# Design review: a minibinder for Archaeoglobus fulgidus AF_1993

The target is the uncharacterized protein AF_1993 from Archaeoglobus fulgidus.

Target sequence: NYYYEANYDKELVAYDEGVFNDRVHFTSELLGPGTYRIIAGGTGIVEDIEIIDRSGNVVAKHEDTTNLLYGSSNSFVVRVNYAPPNPGEEYEATIEIYRYVEK

Starting binder sequence: SKVRITIKIEADSPEEAKKLLEEILKFALELARKLGITVRYRLKIEDGTIEIEIFVEAEDPEVAREFAKKIEQLAREIADQMGVKVEITIEVE

Folding the sequences together gives this model.
Amino acid sequence: NYYYEANYDKELVAYDEGVFNDRVHFTSELLGPGTYRIIAGGTGIVEDIEIIDRSGNVVAKHEDTTNLLYGSSNSFVVRVNYAPPNPGEEYEATIEIYRYVEK
Amino acid sequence: SKVRITIKIEADSPEEAKKLLEEILKFALELARKLGITVRYRLKIEDGTIEIEIFVEAEDPEVAREFAKKIEQLAREIADQMGVKVEITIEVE
């Protein structure tokens, strides 16, 4: 996203990685209002990226991307669901979340 | 009450398309703040196309609908001034 990179600073606000052989979730801390880039990776399957509101409700579910550009006027939590590529197979899962701030 | 506004932007200049996107988001966030409602958005920036999905959740359905209408009006006005084509869809959920 050239426009965002040229006009905004990017701050890493969450990072995690691990090696697994079963389904796992990565869940962020509560994120404040703003625009975020959420990058889920690794060698497993990224099933979805969920947006969870302050009350714990899933308000959005994104199954069509592993590099999500998303924002809100309120606080929210990001949860990413991973699965092994084959049952029981060992895989790597990663999550990076950046917040965009105006220069 | 939930309303989804999808704005697809087609412009010859990526800079113009992204400027329109920024103006729309700035307005939407300011209006949401004034009305005390939550707005969420997803941006899709791909080869030659820019799409913004704006999700509005308000207790009063009329507020959500009016919010969506104001966003549509602004987007069309700026797009016309810039000579940029937009396709706008409003869905009530």

All structures and changes in binding here are computed, not measured.

## 1. L29T

Binder L29, in helix 1, rests against target S73. The predicted effect of L29T is neutral for binding. Threonine only grazes S73, suggesting that this packing contributes little. The starting design remains the parent, the best design so far.

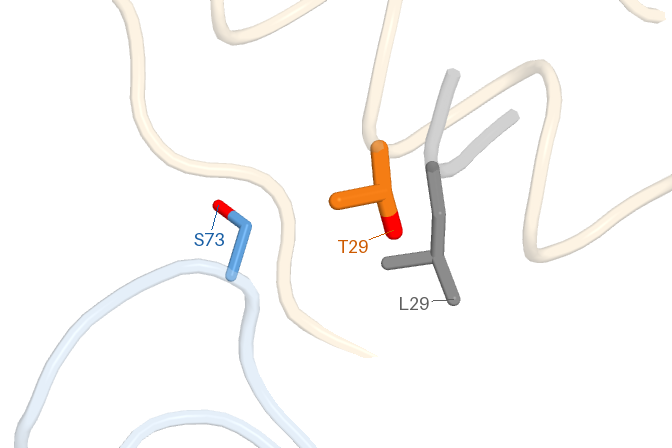
L29T beside target S73, with the old side chain gray, the new one orange and target residues blue. In every panel, a dashed line is a polar contact in that particular model; the text counts only contacts that most of the models share.

## 2. L21F and L43I

In helix 1, L21 has no stable target contact; in strand 2, L43 touches target Y4 and L69 and pairs with the L69 backbone. Modelled target engagement is slightly reduced relative to the parent, which stays. F21 reaches Y4 while I43 keeps only L69, possibly a poor exchange, though neither substitution is isolated.

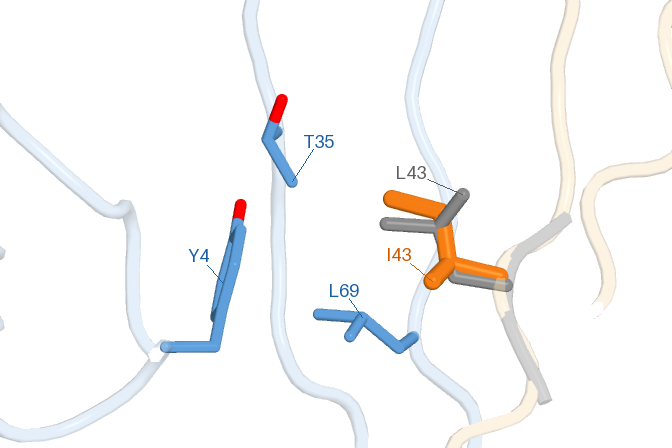
L43I with target Y4, T35 and L69.

## 3. T38R and L43I

T38, in strand 2, hydrogen-bonds to target N74, and L43 lies against target Y4 and L69. As far as predicted binding goes, this pair is detrimental and is dropped. I43 preserves leucine's contacts, while R38 touches N74 without the hydrogen bond. Arginine's length or charge may suit this site poorly.

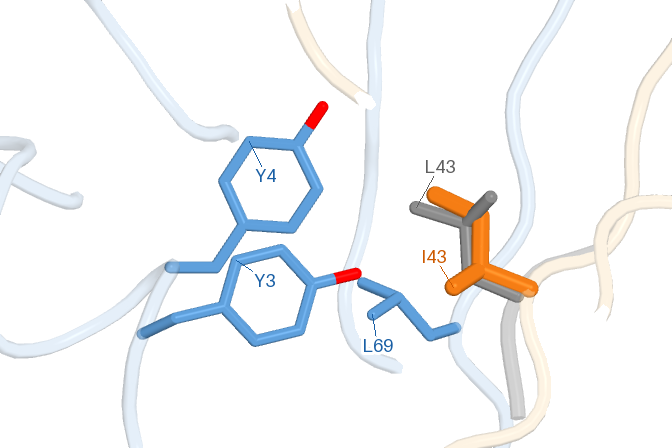
L43I with target Y3, Y4 and L69.

## 4. L43I and K44T

L43 contacts target Y4 and L69, and its strand neighbor K44 grazes target D64. The computed effect is slightly favorable for binding, making this variant the parent. I43 retains L69 but loses Y4, T44 makes no lasting contact, and binder K18 gains target Y8. These contacts do not clearly explain the gain.

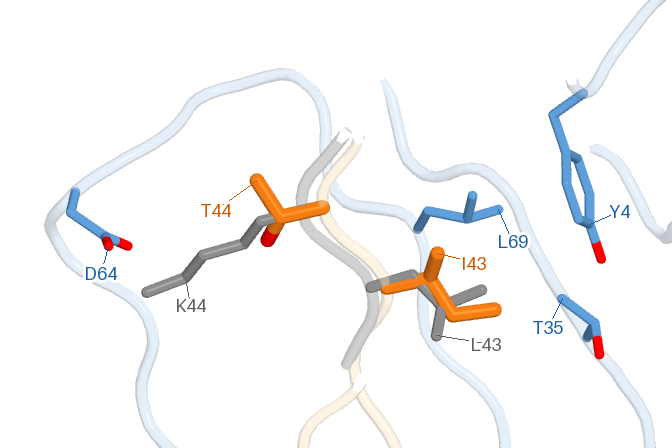
L43I and K44T with target Y4, T35, D64 and L69.

## 5. E15L and T44K

E15, in helix 1, brushes target Y3, while T44 has no regular partner. Predicted engagement is comparable to the parent, which is kept. L15 packs against Y3 and K44 skims target D64, but binder I50 loses Y3, so one nonpolar contact may simply replace another.

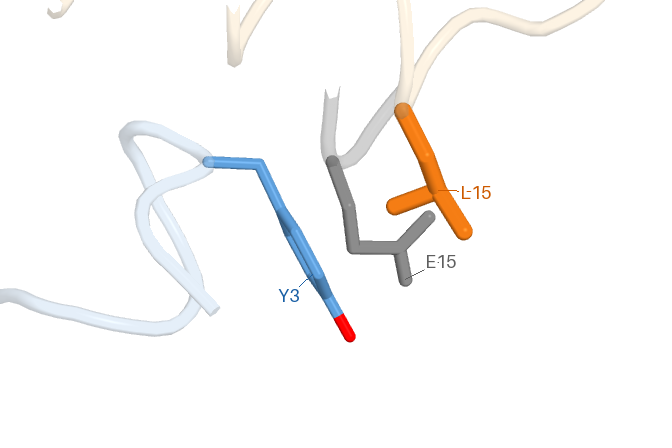
E15L with target Y3.

## 6. K26R and T44K

Neither K26, in helix 1, nor T44 consistently reaches the target. For binding, these substitutions are predicted to be neutral, and neither is kept. R26 preserves the charge and stays off the interface, and K44 only brushes target D64, which probably explains the indifference.

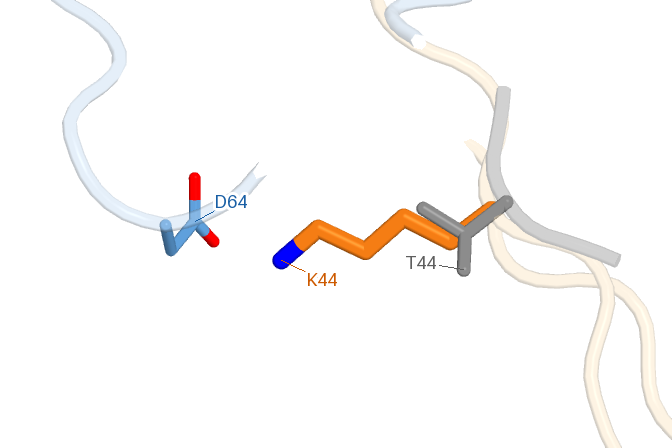
T44K with target D64.

## 7. K2R and T44K

K2, in strand 1, lacks a stable target contact, as does T44. The expected effect on binding is neutral, leaving the parent unchanged. R2 grazes target V59 and K44 grazes target D64, apparently too lightly to matter.

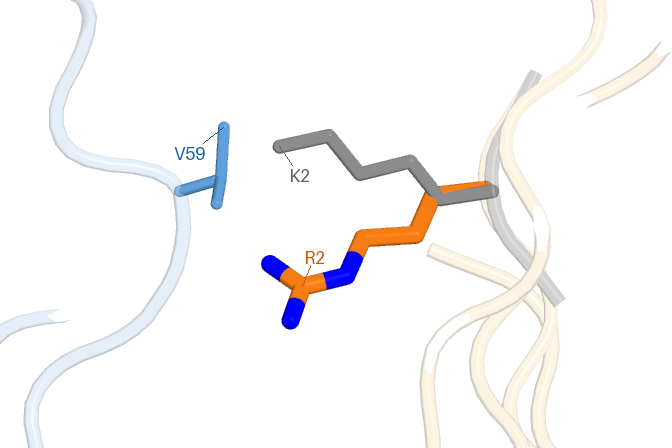
K2R with target V59.

## 8. T44K and F55Y

T44 and the strand 3 residue F55 make no sustained target contact. Modelled engagement is similar to that of the parent, which stands. Neither new side chain engages the target. Binder R40 gains hydrogen bonds to target Y70 and the V59 backbone, perhaps offset by lost helix 1 packing.

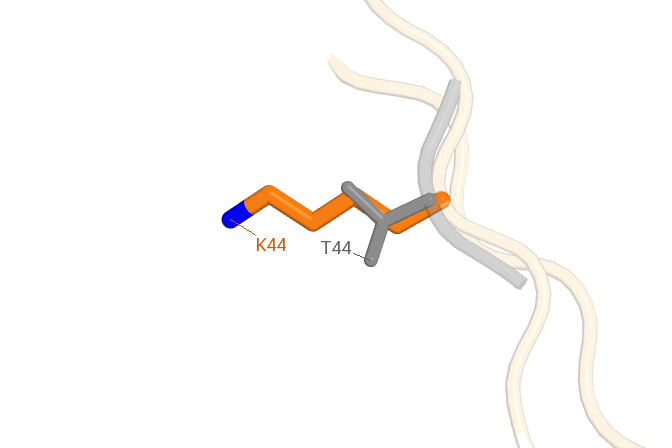
T44K, with no target residue near enough to draw.

## 9. I37Y and T44K

I37, in the loop before strand 2, lightly touches target S73; T44 has no steady partner. In terms of predicted binding, the pair is detrimental and is discarded. Y37 still only skims S73, K44 forms a salt bridge with target D64, and binder I50 loses target Y3. Since T44K is tolerated elsewhere, tyrosine is the likelier cause, perhaps by straining the loop.

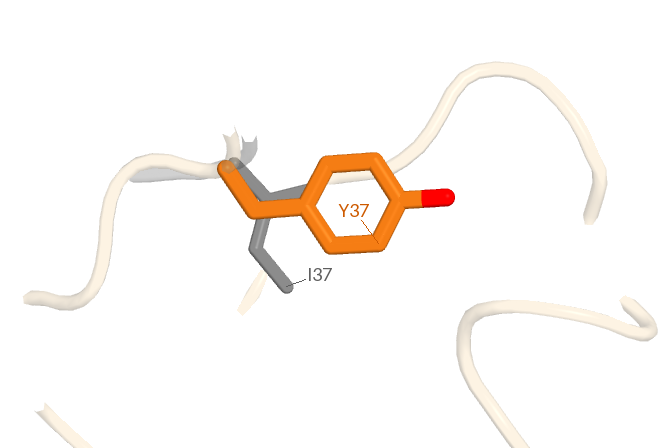
I37Y, with no target residue near enough to draw.

## 10. K18L, T38I and T44K

K18, in helix 1, lies against target Y3, N7 and Y8; T38 hydrogen-bonds to target N74; T44 has no stable contact. The predicted effect is favorable for binding, and all three substitutions enter the parent.

L18 adds target Y4 to lysine's contacts, I38 packs against N74 without the hydrogen bond, and K44 grazes target D64. A nonpolar side chain plausibly suits the tyrosine cluster better than a charged one, although this variant does not isolate K18L.

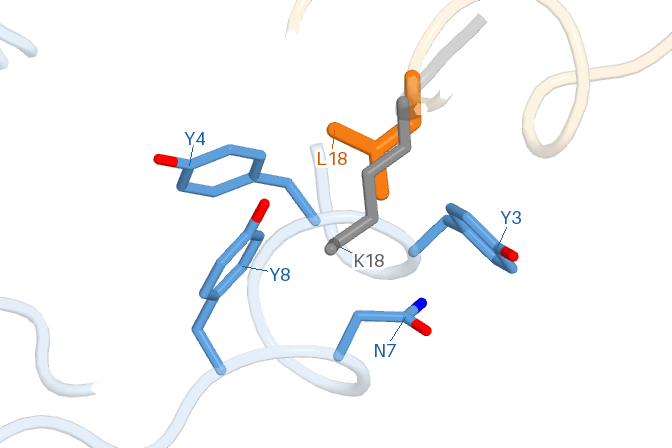
K18L with target Y3, Y4, N7 and Y8.

## 11. I50F

I50, in strand 3, has no persistent target contact in this parent. Computed engagement with I50F is comparable, so the parent stays. Phenylalanine also fails to settle against the target, which likely leaves its larger surface unused.

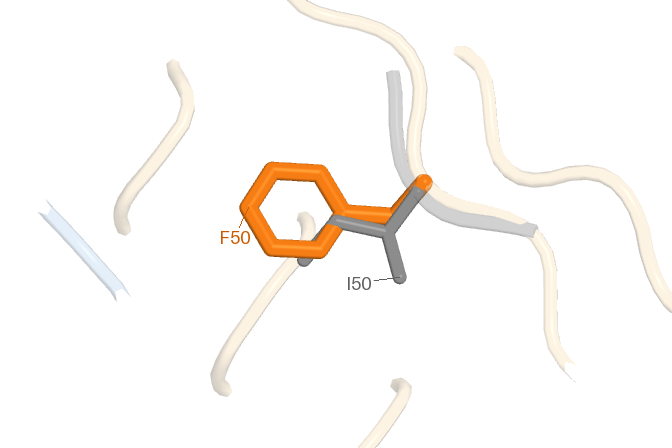
I50F, with no target residue near enough to draw.

## 12. K19R, K26R and I38T

K19 and K26 sit off the interface in helix 1, while I38 contacts target N74. As far as modelled binding goes, the set is neutral and is not kept. Neither arginine engages the target, and T38 restores the N74 hydrogen bond. Threonine and isoleucine appear interchangeable here, pointing indirectly to position 18 for the gain in variant 10.

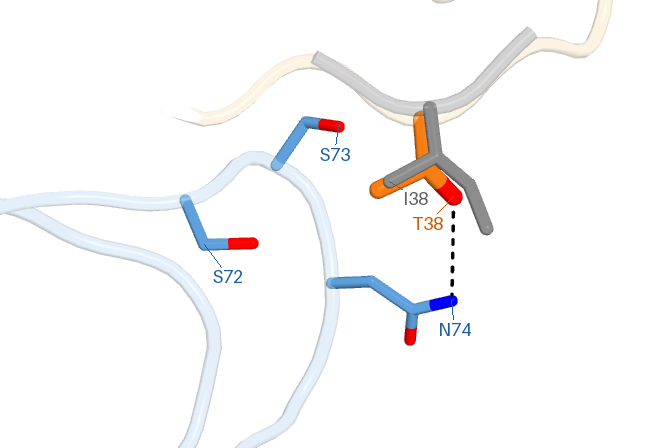
I38T with target S72, S73 and N74.

## 13. L18F, K26R and V39I

L18 touches target Y3, Y4, N7 and Y8; K26 has no steady contact; V39, in strand 2, hydrogen-bonds through its backbone to target S73. The predicted effect is slightly favorable for binding, and this becomes the parent.

F18 and I39 keep the same partners, R26 stays clear, and binder I43 regains target Y4. Aromatic packing among the tyrosines may help, but the substitutions' contributions cannot be separated.

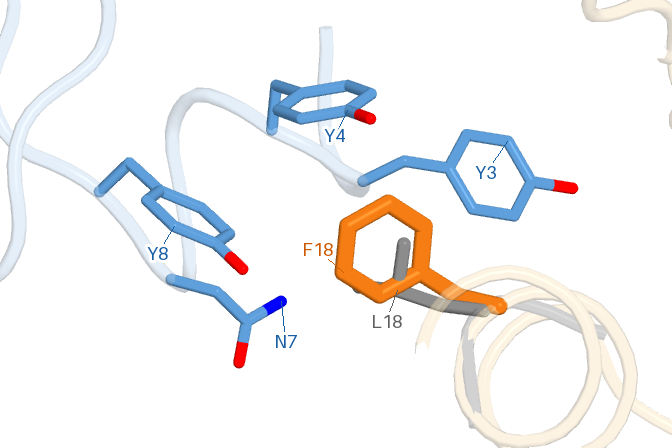
L18F with target Y3, Y4, N7 and Y8.

## 14. I38F

I38 rests on target N74. Expected engagement with I38F is comparable to the parent, which is retained. The ring also rests on N74 and finds no further partner, so extra bulk seems to offer little.

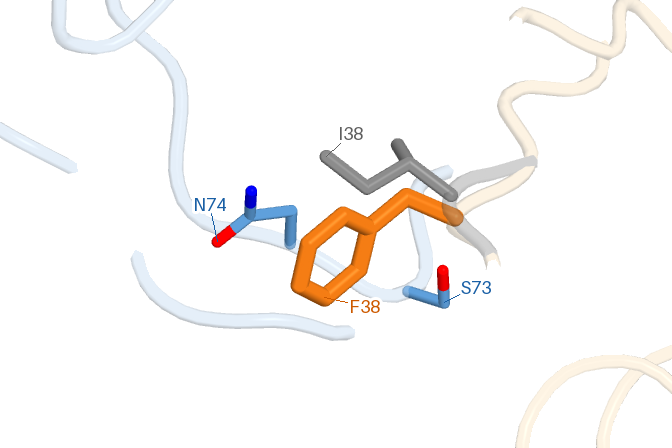
I38F with target S73 and N74.

## 15. E10T, I38F and F55W

E10, in strand 1, and F55 lack stable target contacts, while I38 touches target N74. For predicted binding, the combination is neutral and is not carried forward. T10 stays off the interface, F38 keeps N74, and W55 merely brushes target H62, probably burying little additional surface.

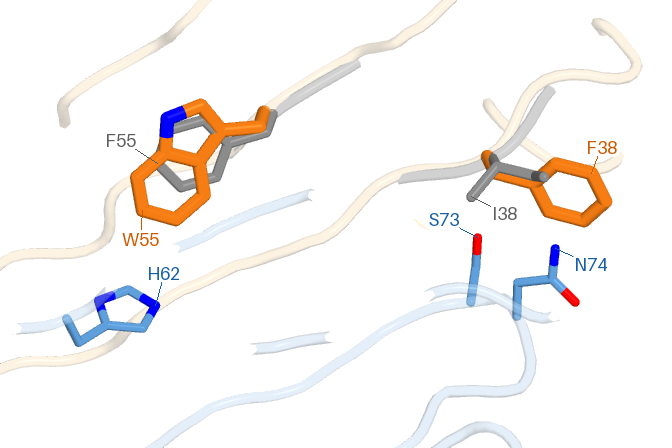
I38F and F55W with target H62, S73 and N74.

## 16. E10T and I50F

E10 has no regular target partner, whereas I50 now lies against target Y3. The computed effect is slightly favorable for binding, and both substitutions join the parent. F50 packs against Y3, and T10 makes no lasting contact. Each appeared earlier in a neutral variant; phenylalanine may help only when it reaches Y3, though a role for E10T remains possible.

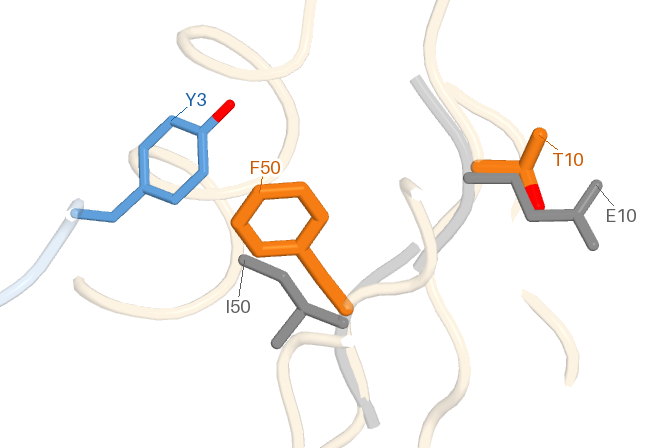
I50F and E10T with target Y3.

## 17. Y41H and F50E

Y41, midway along strand 2, hydrogen-bonds to target T35 and the G34 backbone, pairs with the G71 backbone, and packs against T35, G71 and S72. F50 touches target Y3. Predicted engagement is greatly reduced relative to the parent, which stays.

H41 keeps its T35 hydrogen bond and G71 contacts but loses the G34 bond and the packing against T35 and S72. E50 leaves Y3, binder I45 loses target Y3 and Y4, and binder L29 loses target S73. Histidine may be too short and glutamate too polar, and either could dominate the loss.

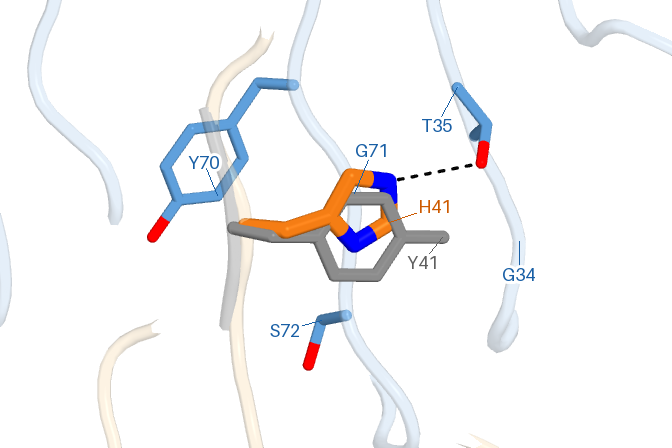
Y41H with target G34, T35, Y70, G71 and S72.

## Final design and target preferences

Variant 16 is the best overall, with a confidently modelled interface and far better predicted binding than the start. It carries E10T, K18F, K26R, T38I, V39I, L43I and I50F.

Final binder sequence: SKVRITIKITADSPEEAFKLLEEILRFALELARKLGIIIRYRIKIEDGTFEIEIFVEAEDPEVAREFAKKIEQLAREIADQMGVKVEITIEVE

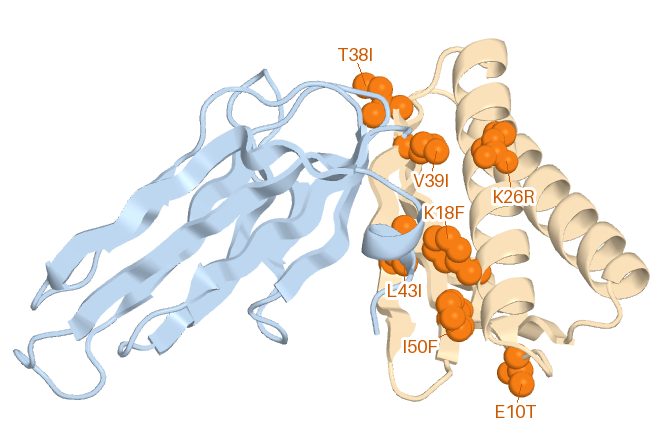
The final complex, with the target pale blue, the binder pale orange and side chains that differ from the start as orange spheres.

The predictions favor a binder strand whose backbone pairs with target S73, G71 and L69 through positions 39, 41 and 43. The best design has isoleucine at 39 and 43, and tyrosine at 41 to reach target G34 and T35. Binder R40 covers target V59 and Y70, R42 bonds to target H62 and D64, I45 meets target N1, Y3 and Y4, and E22 bonds to target Y8; alternatives to these four are untested.

At the target's Y3, Y4 and Y8 cluster, the predictions favor nonpolar binder residues at 18 and 50, with a slight, unisolated preference for phenylalanine. Binder position 38 accepts threonine, isoleucine or phenylalanine, and peripheral lysine-to-arginine swaps appear to matter little. The predictions argue against Y41H with F50E and, less strongly, against I37Y, T38R and perhaps L21F, each tested only alongside another substitution.